Designing a nanobody against a cyclic nucleotide-binding domain

An arginine stands out among the acidic residues of a loop-rich site on this target, a cyclic nucleotide-binding domain-containing protein from Desulfobacter postgatei. All structures and effects described here come from computer predictions, and none has been confirmed by experiment.

Target: MLTNLQDLHDFLSRVPLFSSVPADQIQVIAGLFKKEFYHKGDIICRQDEPGDCMYVIRSGTVSVFKEADGEKIFVTELKRGDFFGEISLLLKASRNSTIEASLDVALFWHVMESEKPGSNQVLQFL

Starting nanobody: QVQLVESGGGLVQAGGSLRLSCAASGITVSSVVMAWYRQDPGKQRALVARIRPVGPIYYDDSVKGRFTISRDNAKNTVHLQMNSLKPEDTAVYYCNADNRRTGVAYWGQGTQVTVSS

A model of the two together, with the target as the first chain:
Amino acid sequence: MLTNLQDLHDFLSRVPLFSSVPADQIQVIAGLFKKEFYHKGDIICRQDEPGDCMYVIRSGTVSVFKEADGEKIFVTELKRGDFFGEISLLLKASRNSTIEASLDVALFWHVMESEKPGSNQVLQFL
Amino acid sequence: QVQLVESGGGLVQAGGSLRLSCAASGITVSSVVMAWYRQDPGKQRALVARIRPVGPIYYDDSVKGRFTISRDNAKNTVHLQMNSLKPEDTAVYYCNADNRRTGVAYWGQGTQVTVSS
């Protein structure tokens, strides 16, 4: 797994979301992200809970579900380089889906607080 | 068997403070998502504060700067420190434990907080 800031910078520079971002801005963005690990089957986000961070997948996969009328409906799977949780931050709304680890997952997350340094820098690329 | 027992509610004047406690058994509070919810009569429970094993602490905008959620791992207890209380903080407060590995959530019995003007 990534063990230092250089590895995170290299990873972020290669994901499509940040592919056009200058290297010095990638360095700033890399400093804002924290690392977290989930086991297969773990629920990472529940639909309708308030969202306070976004995630970028470093390794593994997650499944996206919608819950409607008492049913849990598979929508899609996300993998390395994909991100999620950004919509609730952009719209200041509750999570619109449930996200579960479908494999063991390493991911990076960022807290989106309007008064924290660097939060606007991440939001502009979403 | 999982059990959550809230305490520390009561009657307090506006501007005062209360400290709610949630003693847990059958689960480890540091391993699950712990939260405080409130319920007004006739309404759905609303999230007030959430503390995760790892990650940011969440506060509803109406309580930011006034309420603090904390975890005491040695006592397997979660607290809600409620400062600068307002009459609109009056509600039943529930402790919630959400095991994100099993998908199972647990609730306490609730504790009444009443803030007089």
């Amino acid at each position: 797994m990534l063990t230092n800031l250089q590895d995170l910078h290299d990873f972020l520079s290669r994901v499509p979301l940040f592919s056009s971002v200058p290297a010095d801005q990638i360095q700033v963005i890399a400093g804002l992200f924290k690392k977290e690990f989930y086991h297969k089957g773990d629920i990472i986000c529940r639909q309708d809970e308030p969202g306070d961070c976004m995630y970028v997948i470093r390794s593994g996969t997650v499944s996206v579900f919608k819950e409607a009328d008492g049913e849990k409906i598979f929508v899609t799977e996300l993998k390395r380089g994909d991100f999620f949780g950004e919509i609730s931050l952009l719209l200041k709304a509750s999570r619109n889906s449930t996200i579960e680890a479908s494999l063991d997952v390493a991911l990076f997350w960022h807290v989106m607080e309007s008064e924290k340094p660097g939060s606007n820098q991440v939001l502009q690329f979403l | 068997q999982v059990q959550l027992v809230e305490s520390g509610g009561g009657l307090v004047q506006a501007g005062g403070s209360l400290r709610l406690s949630c003693a847990a058994s059958g689960i480890t509070v540091s391993s699950v998502v712990m939260a405080w919810y409130r319920q007004d009569p006739g309404k759905q429970r609303a999230l007030v504060a959430r503390i995760r094993p790892v990650g940011p602490i969440y506060y509803d905008d109406s309580v930011k700067g006034r309420f603090t959620i904390s975890r005491d791992n040695a006592k397997n207890t979660v607290h809600l420190q409620m400062n600068s209380l307002k009459p609109e903080d009056t509600a039943v407060y529930y402790c919630n434990a959400d095991n994100r590995r099993t998908g199972v959530a647990y609730w306490g019995q609730g504790t009444q907080v009443t803030v007089s003007s």

Residues are numbered sequentially along each chain, not by an antibody scheme. Each mutant is made from, and compared with, the baseline, meaning the best design so far.

Q: What happens when R101T shortens a side chain in the binder's CDR3?

A: Predicted binding is essentially unchanged, and the baseline stays. The arginine packs against target H39 and forms a salt bridge with target D42, while threonine makes a hydrogen bond to D42. A small polar partner seems to suffice in this design.

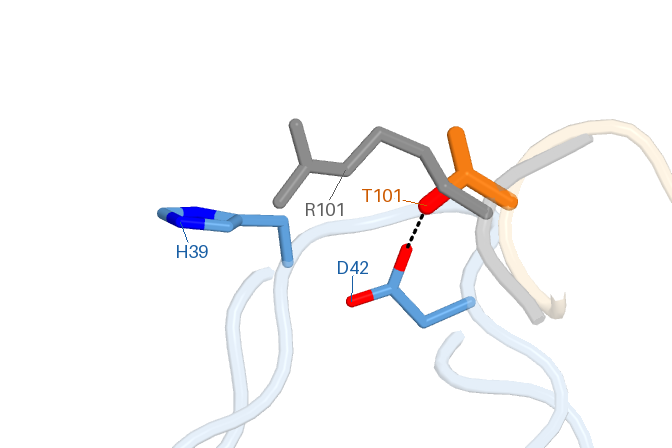
R101T beside target H39 and D42, with the old side chain gray, the new one orange and target residues blue. The close-ups each come from a single predicted structure, whose polar contacts are dashed; the text counts only contacts that most of the models share.

Q: Can lysine stand in for the neighboring arginine, as R100K?

A: The modelled interaction gets much weaker, so the arginine stays. Binder R100 pairs backbone to backbone with target I43, lies against I43 and R46, and forms a salt bridge with target E49, despite the like charge of R46 nearby. The mutant has no reliable pose. Since lysine keeps the charge, arginine's flat, hydrogen-bonding guanidinium group probably matters too.

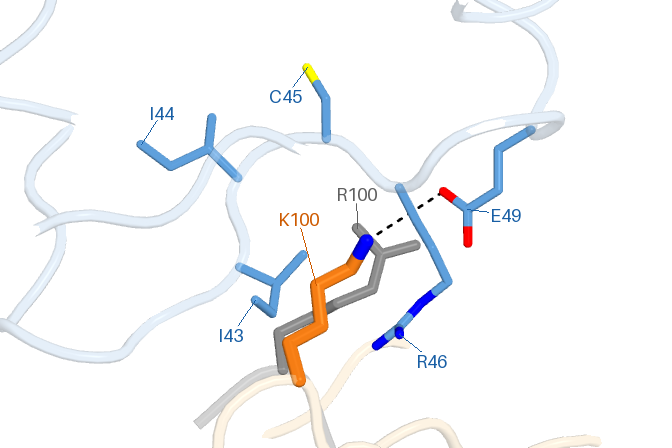
R100K with target I43, R46 and E49.

Q: How does the charge reversal R52E in CDR2 fare?

A: It is computed to be strongly unfavorable and is dropped. Binder R52 forms a salt bridge with target D52. Glutamate would put one acid beside another, a plausible reason why the mutant cannot be placed with confidence.

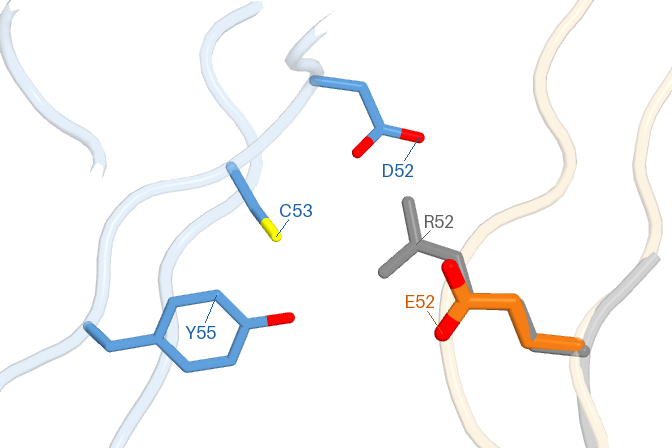
R52E laid onto the earlier design's pose, with target D52, C53 and Y55.

Q: What does P56R, further along CDR2, do?

A: Predicted binding is stronger, and this mutant becomes the baseline. Proline rests on target W109 and V111. Arginine still packs on W109, but also lies against target E36, forms a salt bridge with it and hydrogen-bonds to target Y55. Its long stem and charged tip appear to suit this mix of aromatic and acidic residues.

Elsewhere, binder K64 gains a salt bridge with target E113. Binder R50 loses a hydrogen bond to the backbone of target P50, and binder R52 loses its bridge to target D52.

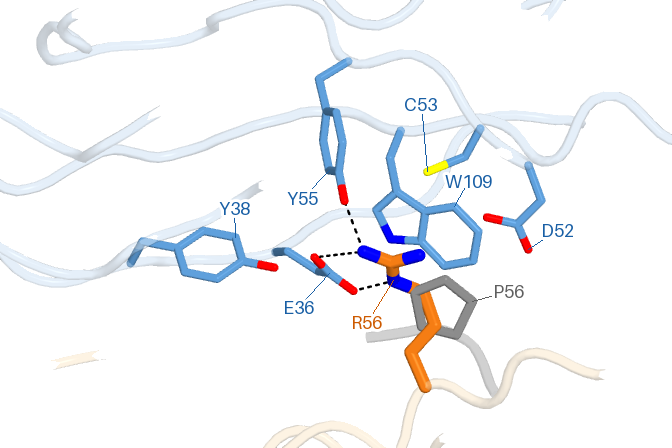
P56R with target E36, Y55 and W109, the old binder laid onto the new pose.

Q: Back in CDR3, what follows from D98T?

A: The predicted effect is sharply negative, and the aspartate is retained. Binder D98 touches target R46, the site's arginine, and forms a salt bridge with it. With neutral threonine no trustworthy pose emerges, suggesting that this charge pair helps anchor the loop.

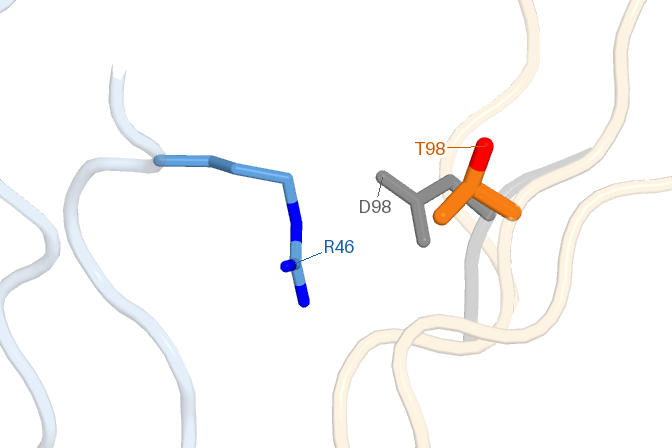
D98T next to target R46.

Q: What if R56I puts a branched hydrophobic residue into CDR2?

A: Predicted binding is far weaker, so R56 remains. Isoleucine keeps the packing on target W109 but gives up the contacts with E36 and Y55, and the bridge from binder K64 to target E113 disappears. Binder R52 picks up a hydrogen bond to target Y55 and binder R101 packs on target D42, without making up the loss. Both nonpolar residues seen at position 56 trail arginine, which points to the value of its polar tip.

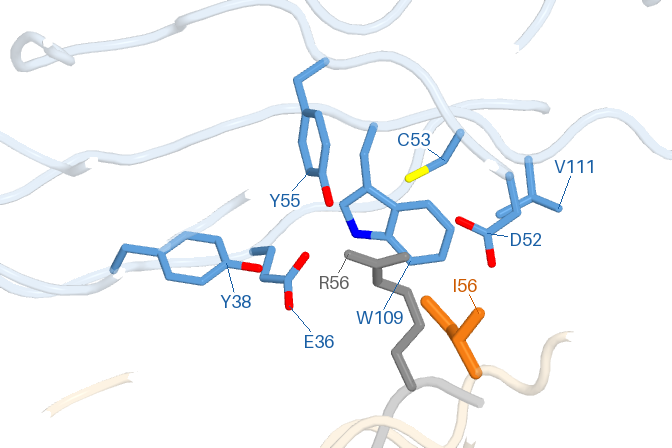
R56I among target E36, Y55 and W109.

Q: How does the design respond to R50W at the start of CDR2?

A: The modelled interaction gets stronger, and the substitution joins P56R in the baseline. The arginine's salt bridge with target E49 gives way to a tryptophan that packs on target E49, P50 and D52 and hydrogen-bonds to D52. An indole offers both a broad face and a hydrogen-bond donor, which may serve this loop better than charge does.

The neighbors adjust as well. Binder R52 gains a hydrogen bond to target Y38, and binder R56 now packs on target D52 and forms a salt bridge with it.

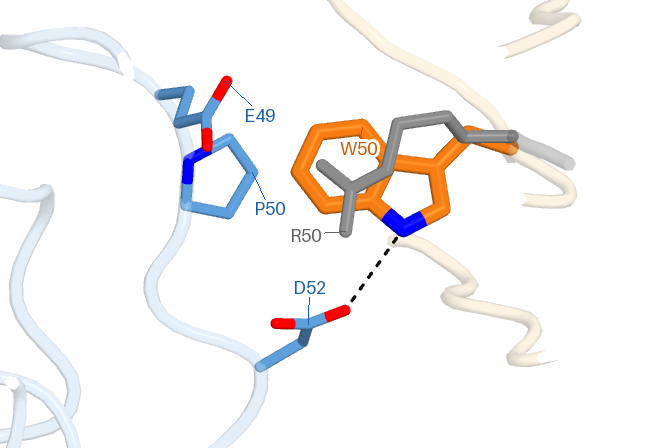
R50W with target E49, P50 and D52.

Q: What comes of trading a CDR2 aromatic for a positive charge, with Y58R?

A: The substitution is computed to be unfavorable and is not kept. Tyrosine packs on target P50 and D52. Arginine stays against D52 and adds a salt bridge, but leaves P50. Meanwhile binder W50 loses its hydrogen bond and packing with target D52, and binder R56 stops packing there too. The new charge pair apparently costs more in surrounding contacts than it brings.

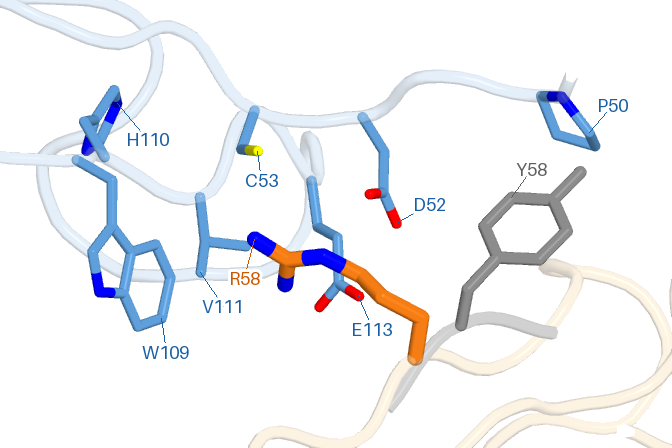
Y58R near target P50 and D52.

Q: What is the effect of trimming a CDR2 side chain with R52A?

A: Predicted binding becomes much weaker, leaving the baseline as it is. In this baseline, binder R52 hydrogen-bonds to target Y38 and to the backbone of target I44. Alanine can do neither, and the mutant's pose is uncertain. As it brings no negative charge, repulsion may be only part of the story for R52E.

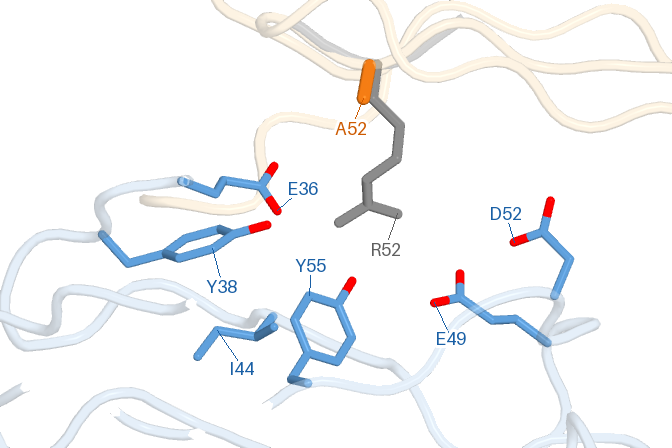
R52A with target Y38, I44 and E49.

Q: And removing a CDR3 side chain altogether, with R100G?

A: The predicted effect is strongly negative, and the mutant is discarded. Alongside its earlier contacts, binder R100 now hydrogen-bonds to the backbone of target I44. Glycine could in principle keep the backbone pairing with target I43, yet no dependable pose is found. Lost side-chain contacts and a floppier loop may both contribute.

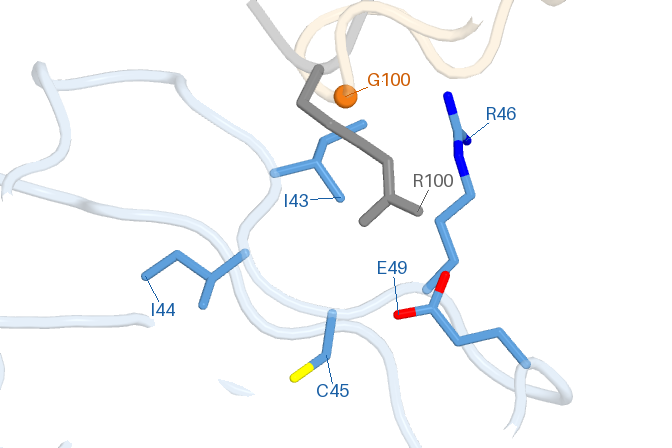
R100G laid onto the earlier design's pose, with target I43, I44, R46 and E49.

Q: What does adding a methyl group to CDR3, through G103A, bring about?

A: The modelled interaction gets weaker, so glycine stays. The backbone of binder G103 hydrogen-bonds to target R46, whereas alanine only grazes target I43 and R46. The methyl may crowd the spot or disfavor the backbone shape that the bond requires.

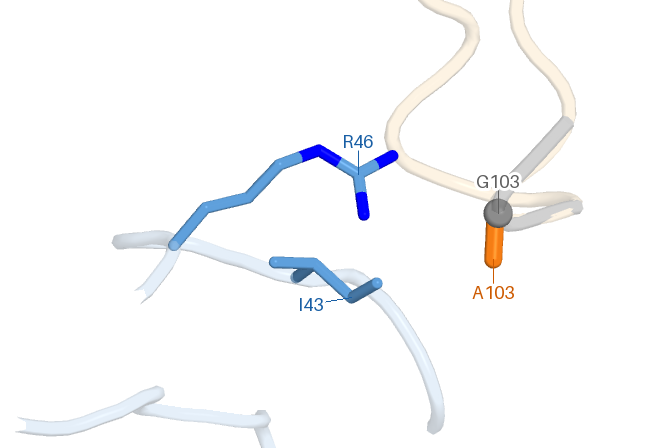
G103A beside target I43 and R46.

Q: How does a small polar residue in CDR3, R100S, compare?

A: It is computed to be highly unfavorable and is set aside, again without a credible pose. Serine is probably too short to lie along target I43 and R46, and it cannot form the salt bridge with E49. Together with lysine and glycine, it suggests that the position needs arginine's particular combination of length, shape and charge.

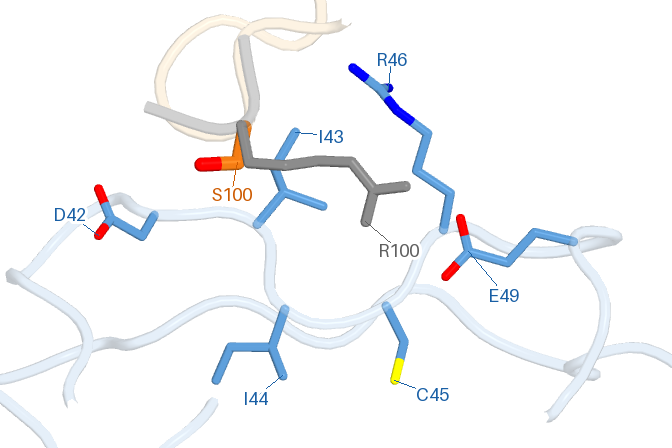
R100S laid onto the earlier design's pose, with target I43, R46 and E49.

Q: What about an aromatic ring in CDR2, through R52Y?

A: Predicted binding is far weaker, and R52 is kept. Tyrosine merely brushes target Y38, without the hydrogen bonds to Y38 and the I44 backbone. Binder W50 and R56 also lose their packing on target D52, and W50 its hydrogen bond. Bulk evidently does not replace arginine's flexible reach and hydrogen-bond donors.

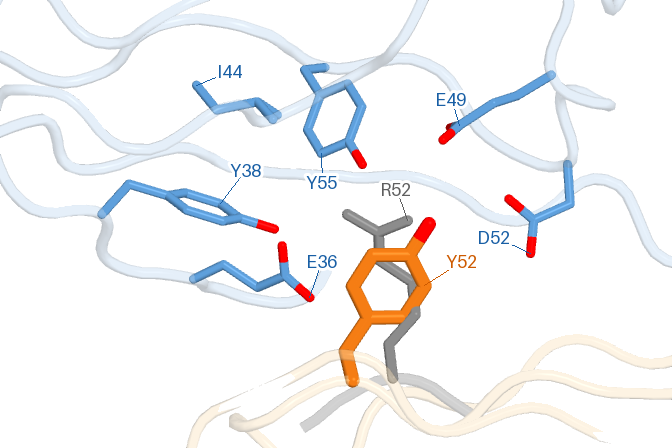
R52Y with target Y38, I44 and D52.

Q: What happens with a neutral amide in CDR3, as R101Q?

A: The predicted effect is negative, and the baseline holds. Here binder R101 packs on target H39 and D42, hydrogen-bonding to the first and forming a salt bridge with the second. Glutamine makes only glancing contact with target H39, G41 and D42. Binder R52 also loses its bond to target Y38, and binder R56 its packing on target D52. Threonine, tolerated in an earlier baseline, kept a hydrogen bond to D42, so that link may count for more than charge.

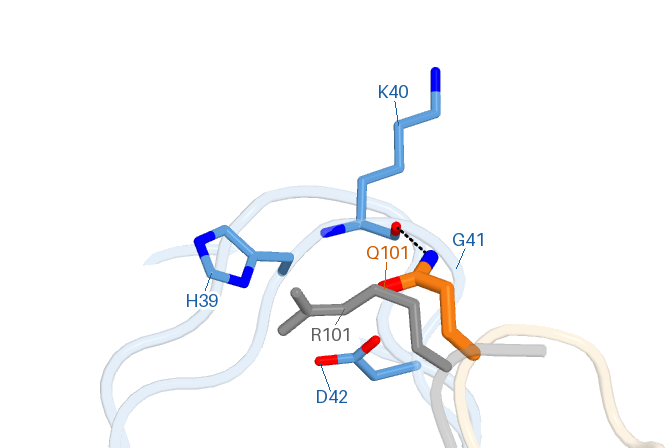
R101Q near target H39, G41 and D42.

Q: What results from enlarging a CDR2 ring with Y58W?

A: The modelled interaction gets stronger, and the substitution is carried forward. Tryptophan packs on target P50 and D52, just as tyrosine does, so the contacts alone do not explain the gain. The larger ring may cover them more fully.

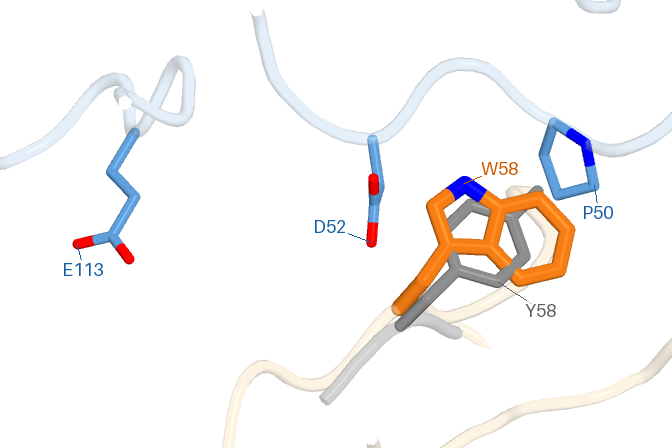
Y58W with target P50 and D52.

The best design overall combines R50W, P56R and Y58W, all in CDR2. Its predicted binding is much stronger than that of the starting nanobody, though the modelled interface is only moderately confident.

Final nanobody: QVQLVESGGGLVQAGGSLRLSCAASGITVSSVVMAWYRQDPGKQRALVAWIRPVGRIWYDDSVKGRFTISRDNAKNTVHLQMNSLKPEDTAVYYCNADNRRTGVAYWGQGTQVTVSS

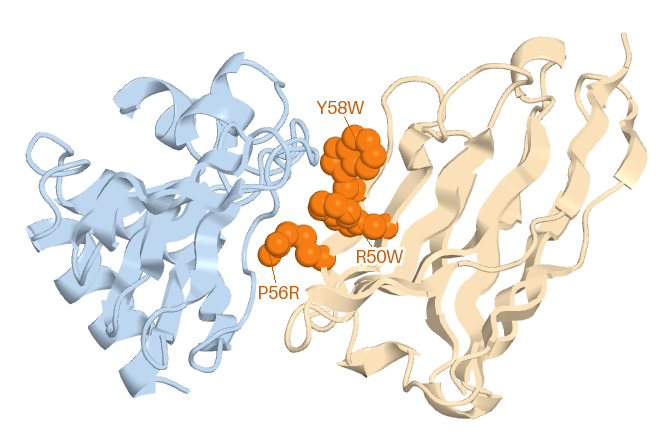
The final complex, with the target pale blue, the binder pale orange and the side chains that differ from the start as orange spheres.

In CDR2, the predictions favor tryptophans at binder positions 50 and 58, covering target P50 and D52, with framework L47 also resting on P50. They favor arginine at 56, which packs on target W109, hydrogen-bonds to Y55 and bridges E36 and D52. They also favor arginine at 52, which in the final design reaches target Y38, the I44 backbone and E49.

In CDR3, the predictions favor aspartate at 98 and glycine at 103 to hold target R46, and arginine at 100 to lie along target I43 and pair with E49. Position 101 seems more forgiving, provided it keeps a polar link to target D42. They argue against replacing binder R52, D98 or R100, placing a nonpolar residue at 56, adding bulk at 103, or giving up the ring at 58 for another salt bridge.